# Nanobody edits against programmed cell death protein 5

Target, programmed cell death protein 5: MADEELEALRRQRLAELQAKHGDPGDAAQQEAKHREAEMRNSILAQVLDQSARARLSNLALVKPEKTKAVENYLIQMARYGQLSEKVSEQGLIEILKKVSQQTEKTTTVKFNRRKVMDSDEDDDY

Starting nanobody, numbered sequentially: EVQLVESGGGLVQAGESLRLSCAASGSTLIIFTMGWYRQPPGKQREGVAAIDVFGTTTYAESVKGRFAISKANAKNTVYLQMNSLRPEDTAVYYCKVTGLGGTYWGQGTQVTVSS

In silico complex, binder last:
């Protein structure tokens, strides 16, 4: 009950920060982006075991968009306390499946009326 | 396993300040979010403030502008600076830590604000 209220305020705060864009060309905004990137890399290094990290690094060379989606998913899991242990290589493979399913669902938002919702898709790896 | 050690509670007069601290320890501790909750006498526990790994803070409306949460990452320690204390701030204050392996709670520290 009380945990849900504070968590809702946290989600509202995070959504507010994401919707709020700083002044364009602001040097403080640029440094904040660099600091966030360093923190994201630090979190990823801590939550992935060595083989998972190596696999993600290799994937980044071939599929940078999928890699970014996986990184965002891991960061969100960490922020919401949904990681119970370091992510193994097998765990990363399962996350890649989940991210691929979500990515394919979101591609149907375009104006093309010939597209239909994808309902029978498997992971592409 | 994670151990949380809270300190800084006590009895103060209305308008005074207190600083709570909570040190988290344990092997291979990775912390994503730290926060403070309180349970006033005869009431349910309520959230007070939280800070995440990016430094983003969140406050309950009742404490905004009076309380400040901060952390020392190198010590796995979270602080709650409580200024302009009121009798309604009287409660047992609990540290909450969410990290790899789950969510952990401290044993609580009593804060009593007399008028």
């Amino acid at each position: 009950m009380a945990d849900e209220e504070l968590e809702a305020l946290r989600r509202q705060r995070l959504a507010e920060l994401q919707a709020k864009h700083g002044d364009p060309g602001d040097a403080a905004q640029q440094e904040a982006k660099h600091r966030e990137a360093e923190m994201r890399n630090s979190i990823l290094a801590q939550v992935l075991d060595q083989s998972a990290r190596a696999r993600l690094s290799n994937l980044a060379l071939v599929k940078p968009e999928k890699t970014k989606a996986v990184e965002n998913y891991l960061i969100q899991m960490a922020r919401y306390g949904q990681l119970s242990e370091k992510v193994s290589e097998q765990g990363l493979i399962e996350i890649l499946k989940k991210v691929s399913q979500q990515t394919e669902k979101t591609t149907t938002v375009k104006f093309n009326r010939r597209k239909v919702m994808d309902s029978d898709e498997d992971d592409d790896y | 396993e994670v151990q949380l050690v809270e300190s800084g509670g006590g009895l103060v007069q209305a308008g005074e300040s207190l600083r709570l601290s909570c040190a988290a320890s344990g092997s291979t501790l990775i912390i994503f979010t730290m926060g403070w909750y309180r349970q006033p006498p005869g009431k349910q526990r309520e959230g007070v403030a939280a800070i995440d790994v990016f430094g983003t803070t969140t406050y309950a409306e009742s404490v905004k502008g009076r309380f400040a949460i901060s952390k020392a990452n190198a010590k796995n320690t979270v602080y709650l600076q409580m200024n302009s204390l009121r009798p309604e701030d009287t409660a047992v204050y609990y540290c909450k830590v969410t990290g790899l392996g789950g969510t952990y709670w401290g044993q609580g520290t009593q804060v009593t604000v007399s008028s």

All structures here were modeled, so every binding effect is a prediction rather than a measurement.

## The binder's CDR loops

The binder was first altered by arginine in place of Ile30, in CDR1. The parent, here the starting design, had no reliable pose from which to read contacts. The predicted grip loosened, and the variant also lacked a dependable pose.

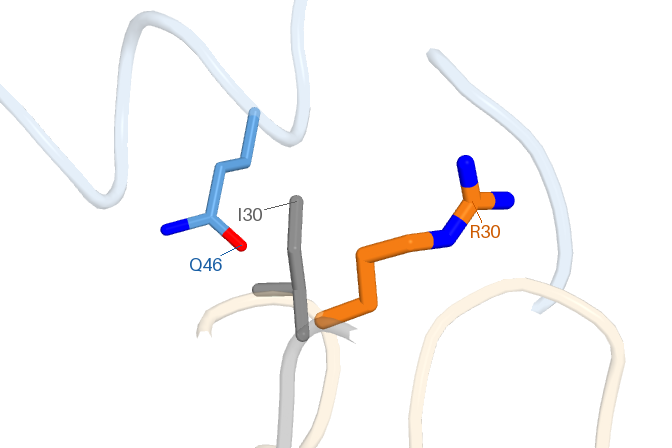
Arginine (orange) in place of Ile30 (gray), with target Gln46 (blue) and the parent overlaid on the new pose. These views use one predicted model apiece and draw its polar contacts as dashes; the discussion ignores those that don't recur across predictions.

Next came tyrosine in place of Gly102, in CDR3, which tended to worsen predicted binding. The docking stayed uncertain and offered no explanation.

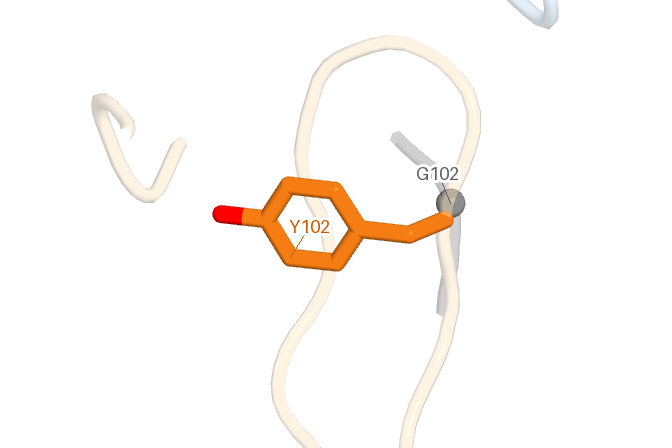
Tyrosine in place of Gly102, parent overlaid, with no target residue close enough to draw.

Glutamate in place of Ile30, isoleucine in place of Thr58 and arginine in place of Gly101 came together. The computed call: worse. No pose settled, and no single edit could be blamed.

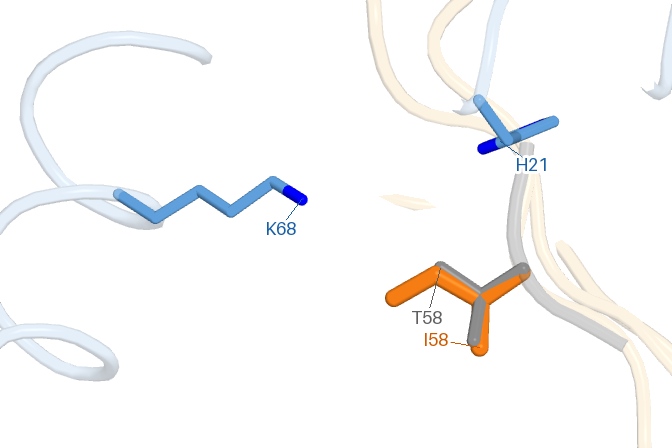
Isoleucine in place of Thr58, parent overlaid, with target His21 and Lys68.

With asparagine in place of Ala50 and arginine in place of Lys96, the binder was expected to underperform the parent. Its placement remained unresolved.

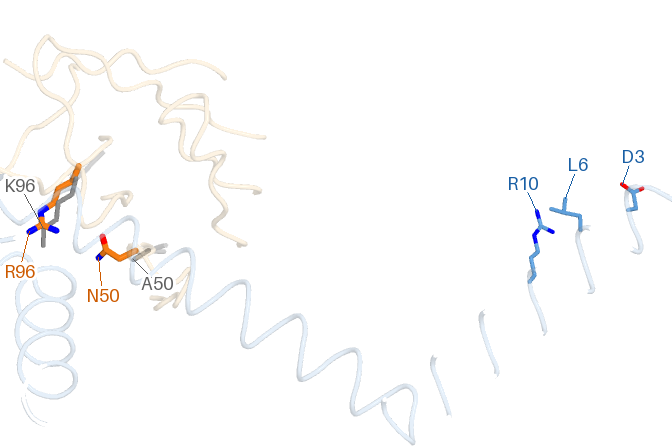
Asparagine in place of Ala50 and arginine in place of Lys96, with target Asp3, Leu6 and Arg10.

Aspartate in place of Ala50, with valine in place of Gly101, was modeled as affinity-reducing. Again there were no trustworthy contacts to interpret.

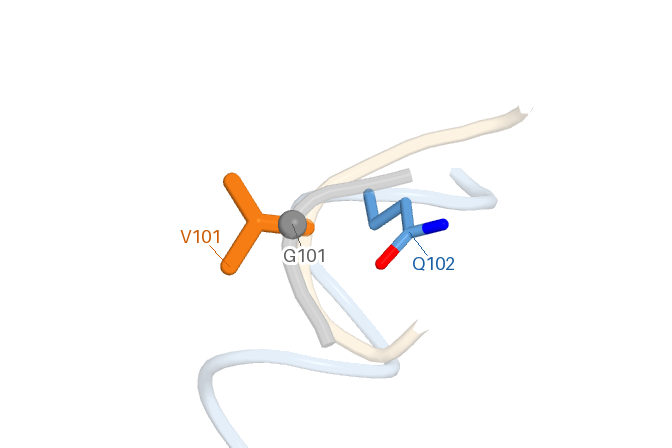
Valine in place of Gly101, parent overlaid, with target Gln102.

The binder then received tyrosine in place of Val53, asparagine in place of Thr98 and tryptophan in place of Gly102. Its predicted hold weakened, and the added aromatic surface brought no definite pose.

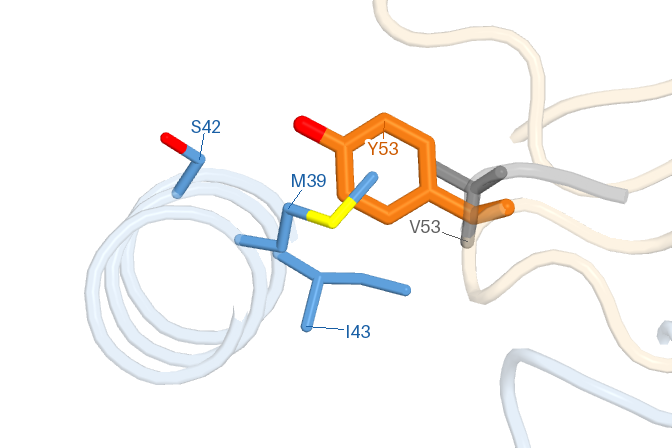
Tyrosine in place of Val53, with target Met39, Ser42 and Ile43.

The next step was phenylalanine in place of Gly101, which tended to worsen modeled binding. Where the ring sat was uncertain.

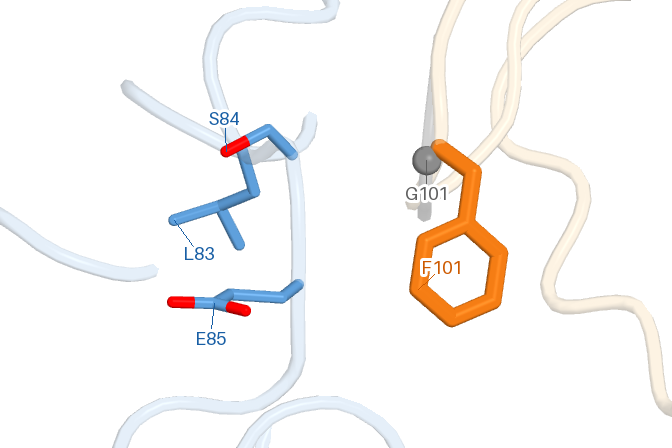
Phenylalanine in place of Gly101, with target Leu83, Ser84 and Glu85.

Glutamine in place of Gly101 followed. The predicted call: worse, still without a firm pose. Since aromatic and polar replacements both lost, glycine's small size or backbone freedom may have mattered.

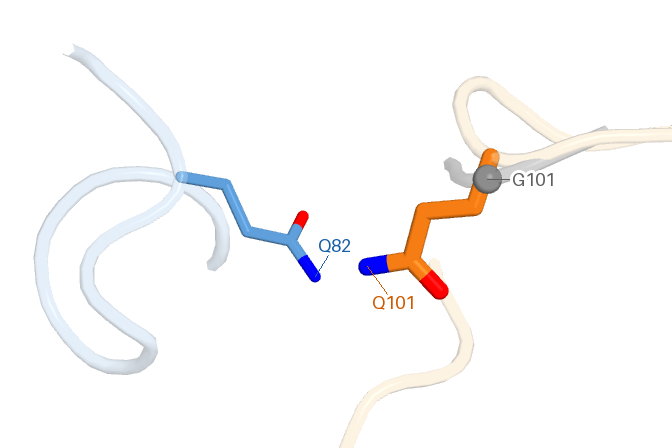
Glutamine in place of Gly101, parent overlaid, with target Gln82.

With leucine in place of Gly99, in CDR3, the binder was predicted to outbind the parent by a wide margin, and it became the new parent. A well-defined pose appeared, although Leu99 only grazed target Leu83. So light a contact hardly explained the gain; replacing a flexible glycine may instead have steadied the loop.

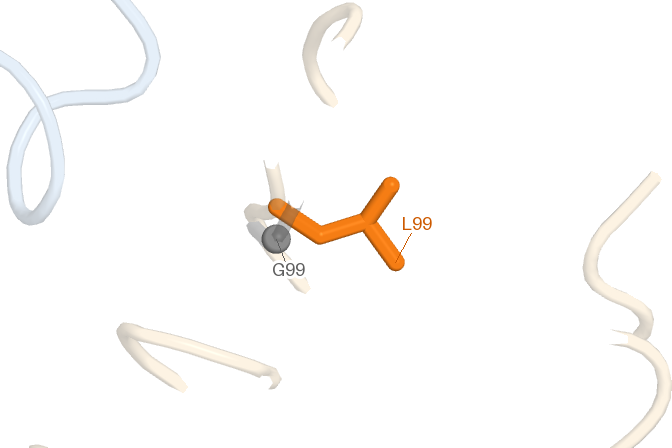
Leucine in place of Gly99, parent overlaid, with no target residue close enough to draw.

## The target's helices and adjoining loop

One step combined tyrosine in place of Phe54, leucine in place of Gly101 and arginine in place of Gly102. In CDR2, Phe54 had nestled against target Glu36, Met39, Arg40, Ile43 and Ile75. Gly101 had made a backbone-to-backbone hydrogen bond with target Leu83, while Gly102 brushed target Gly81 and Leu83. The combination was computed to be strongly affinity-reducing. The defined pose vanished, perhaps through crowding at the helices, the loop or both.

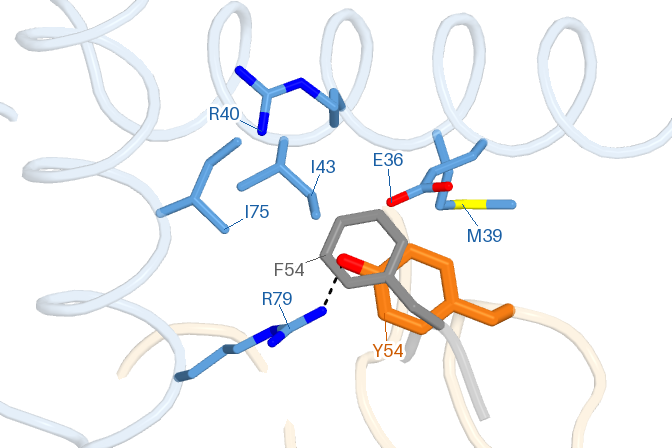
Tyrosine in place of Phe54, with target Glu36, Met39, Arg40, Ile43, Ile75 and Arg79.

The binder was altered by aspartate in place of Thr33, a CDR1 residue hydrogen-bonded to the backbone of target Arg79. Its predicted grip loosened. The pose moved and Asp33 only skimmed Arg79, suggesting that an opposite charge was no substitute for a well-placed hydrogen bond.

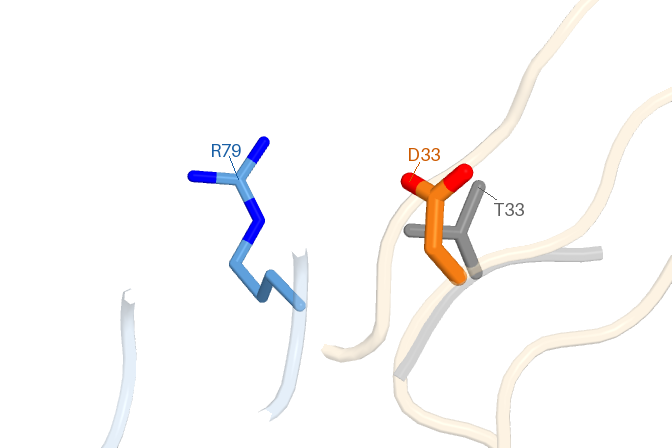
Aspartate in place of Thr33, parent overlaid, with target Arg79.

Next came aspartate in place of Thr56, glutamate in place of Thr58 and isoleucine in place of Thr98. The first two threonines, in CDR2, had no lasting target contact, while Thr98 in CDR3 rested on target Gly81. The set tended to improve predicted binding and was carried forward. In a shifted pose, Ile98 lay against target Tyr80, Glu58 grazed target Lys115 and Val116, and Asp56 found no steady partner. Nonpolar packing against the tyrosine plausibly helped, but no edit was tested alone.

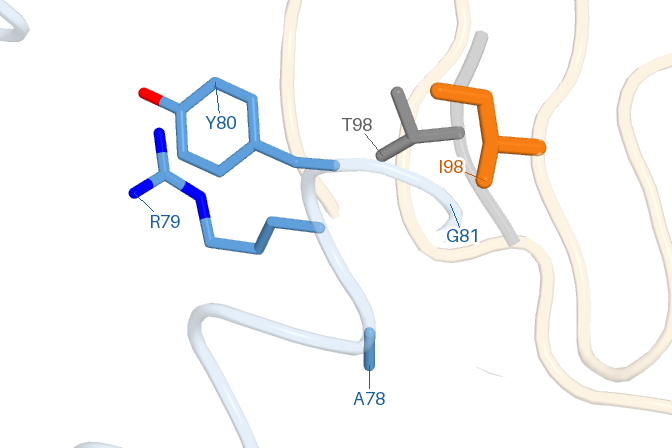
Isoleucine in place of Thr98, with target Ala78, Arg79, Tyr80 and Gly81.

Threonine in place of Asp56, a reversion, was paired with glutamine in place of Leu99. Asp56 had lacked a steady partner, and Leu99 had lightly touched target Leu83. The computed call: better, and both edits joined the parent. The pose moved again, yet Thr56 stayed unengaged and Gln99 merely brushed Leu83. These contacts did not explain the gain, though position 99 apparently did not require a hydrophobic side chain.

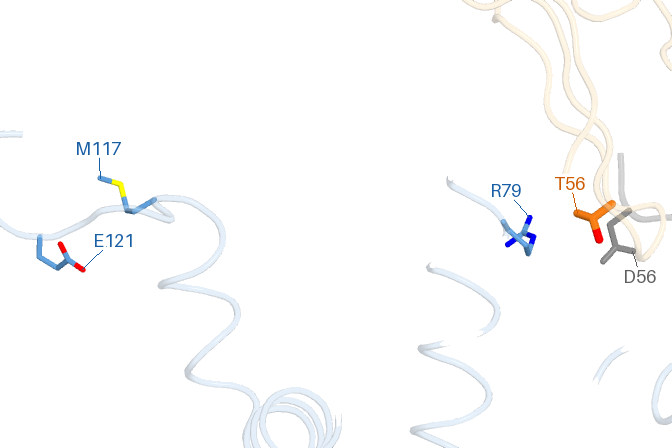
Threonine in place of Asp56, with target Arg79, Met117 and Glu121.

The following step put tryptophan in place of Ile30, which had sat against target Ser42, Ile43 and Gln46, its backbone hydrogen-bonded to Gln46. With this edit, the binder was expected to fall far short of the parent. No reliable pose remained, possibly because the indole was too bulky for that helix surface.

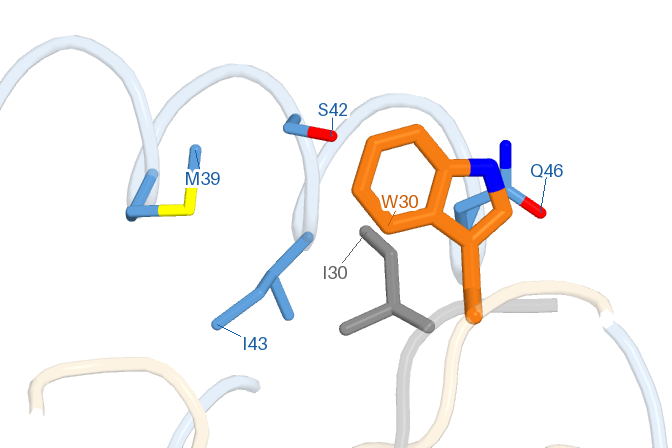
Tryptophan in place of Ile30, with target Met39, Ser42, Ile43 and Gln46.

Tryptophan in place of Ile98 came with asparagine in place of Gly101. Ile98 had pressed on target Tyr80 and Gly81, and Gly101 had bonded to the backbone of target Leu83. The pair was modeled as sharply affinity-reducing. In an altered pose, Trp98 kept only Gly81, and Asn101 traded the bond for a glancing contact with target Ser84. Binder Leu100 lost its packing against Leu83, although binder Phe54 gained contact with target Arg79. Either edit could have pried CDR3 from the target loop.

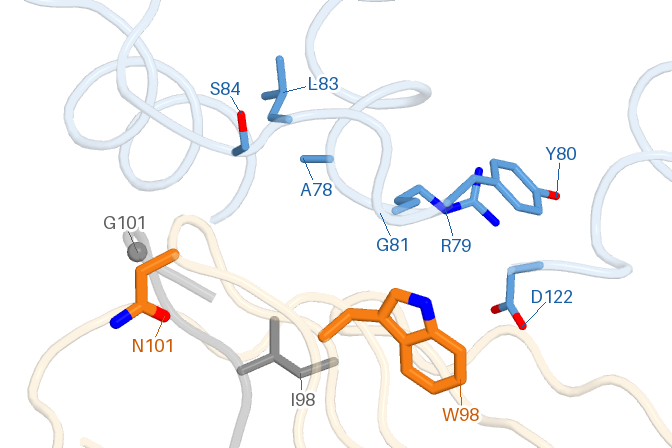
Tryptophan in place of Ile98 and asparagine in place of Gly101, with target residues including Tyr80, Gly81, Leu83 and Ser84.

The binder next received glycine in place of Asp52, tyrosine in place of Phe54 and arginine in place of Gly101. Asp52 had formed a salt bridge with target Arg79, Phe54 had lain across the target helices, and Gly101 had held its bond to target Leu83. The predicted grip loosened greatly. Gly52 scarcely reached Arg79, Tyr54 lost target Arg40 and Ile75, and Arg101 only grazed target Ser84. New packing of binder Val53 against target Ile43 apparently could not offset these combined losses.

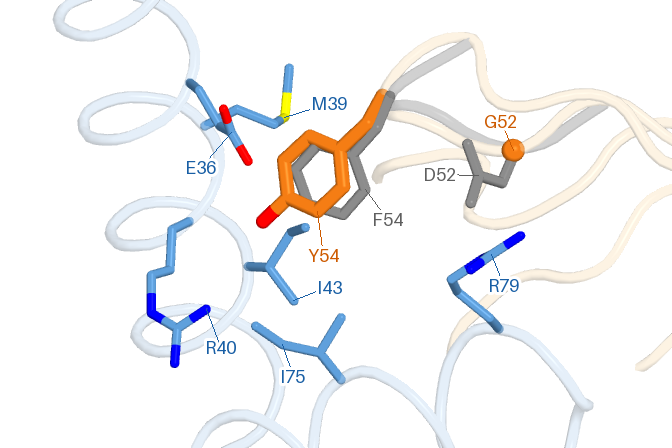
Tyrosine in place of Phe54 and glycine in place of Asp52, with target Glu36, Met39, Arg40, Ile43, Ile75 and Arg79.

## The CDR3 edge and CDR1

Serine in place of Gly102, which had brushed target Gly81 and Leu83, tended to worsen predicted binding. Ser102 made no persistent target contact. As every variant replacing this glycine fared worse, the loop may have needed its backbone freedom.

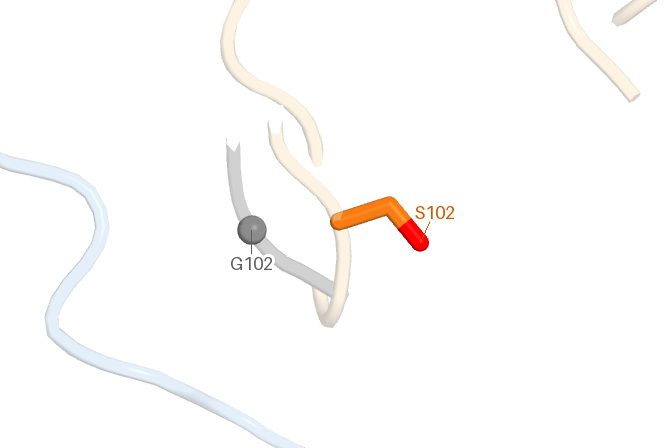
Serine in place of Gly102, parent overlaid, with no target residue close enough to draw.

Arginine in place of Phe32 was paired with aspartate in place of Gly101. Phe32 had covered target Ile43, Val47 and Ala78, and Gly101 had bonded to target Leu83. The predicted call: far worse. The binder could no longer be placed reliably. A charge on that nonpolar patch was probably costly, but its effect could not be separated from the loss of the glycine.

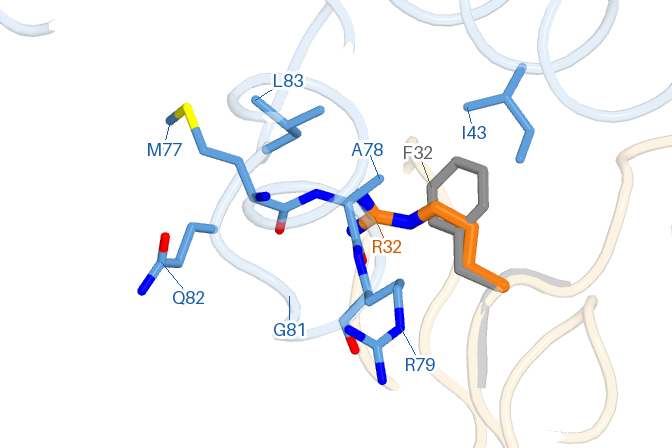
Arginine in place of Phe32, overlaid on the parent's pose, with target residues including Ile43, Ala78 and Leu83.

Another step put serine in place of Leu29, which had leaned on target Gln46. With this edit, the binder was expected to underperform the parent. Ser29 made only faint contact with Gln46, and the lost packing seemingly outweighed a new salt bridge between binder Glu58 and target Arg79.

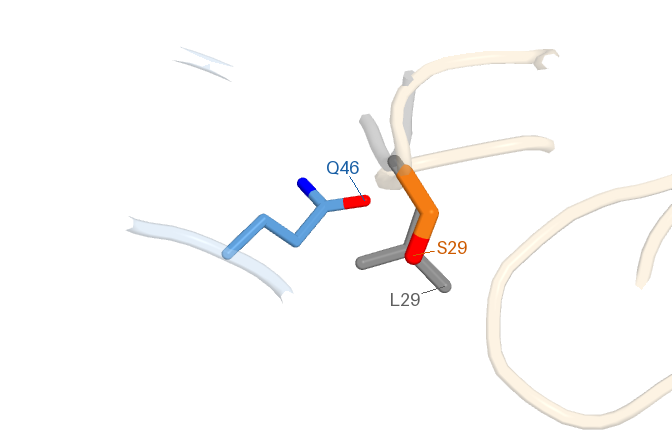
Serine in place of Leu29, with target Gln46.

## The whole interface

The best design carried glutamate in place of Thr58, isoleucine in place of Thr98 and glutamine in place of Gly99. It had a confidently modeled interface and was predicted to bind far better than the start.

Its sequence: EVQLVESGGGLVQAGESLRLSCAASGSTLIIFTMGWYRQPPGKQREGVAAIDVFGTTEYAESVKGRFAISKANAKNTVYLQMNSLRPEDTAVYYCKVIQLGGTYWGQGTQVTVSS

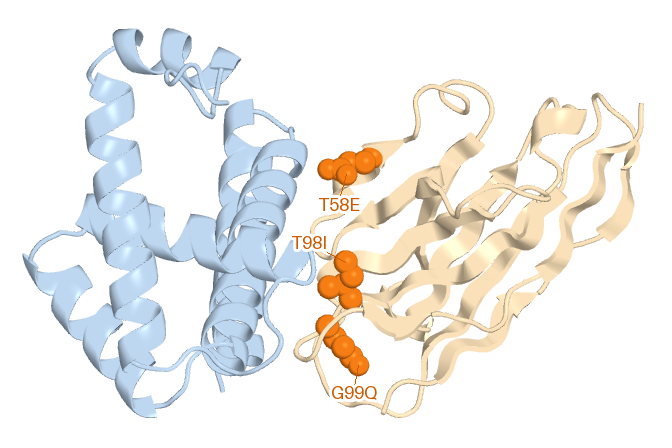
The final complex, with the target pale blue, the binder pale orange and side chains differing from the start as orange spheres.

The predictions favored a binder that covered the target's helices with closely fitting nonpolar side chains. Binder Ile30, Phe32 and Phe54 converged on target Ile43, flanked by Val53 on target Met39 and Leu29 on target Gln46. Polar contacts held target Arg79, through a salt bridge from binder Asp52 and a hydrogen bond from binder Thr33 to its backbone. Target Tyr80 received packing from binder Ile98 and a hydrogen bond from binder Glu58.

Along the target loop, the favored CDR3 had glutamine or leucine rather than glycine at position 99, Leu100 against target Leu83, Glu85 and Lys86, and glycines at 101 and 102, the former pairing with the Leu83 backbone. The predictions argued against replacing either glycine, putting a large side chain at binder position 30, trimming Leu29 to serine or exchanging Thr33 for aspartate. Charge at binder position 32, loss of Asp52, tyrosine at 54 and tryptophan at 98 also looked unfavorable, although each was tried only alongside other edits.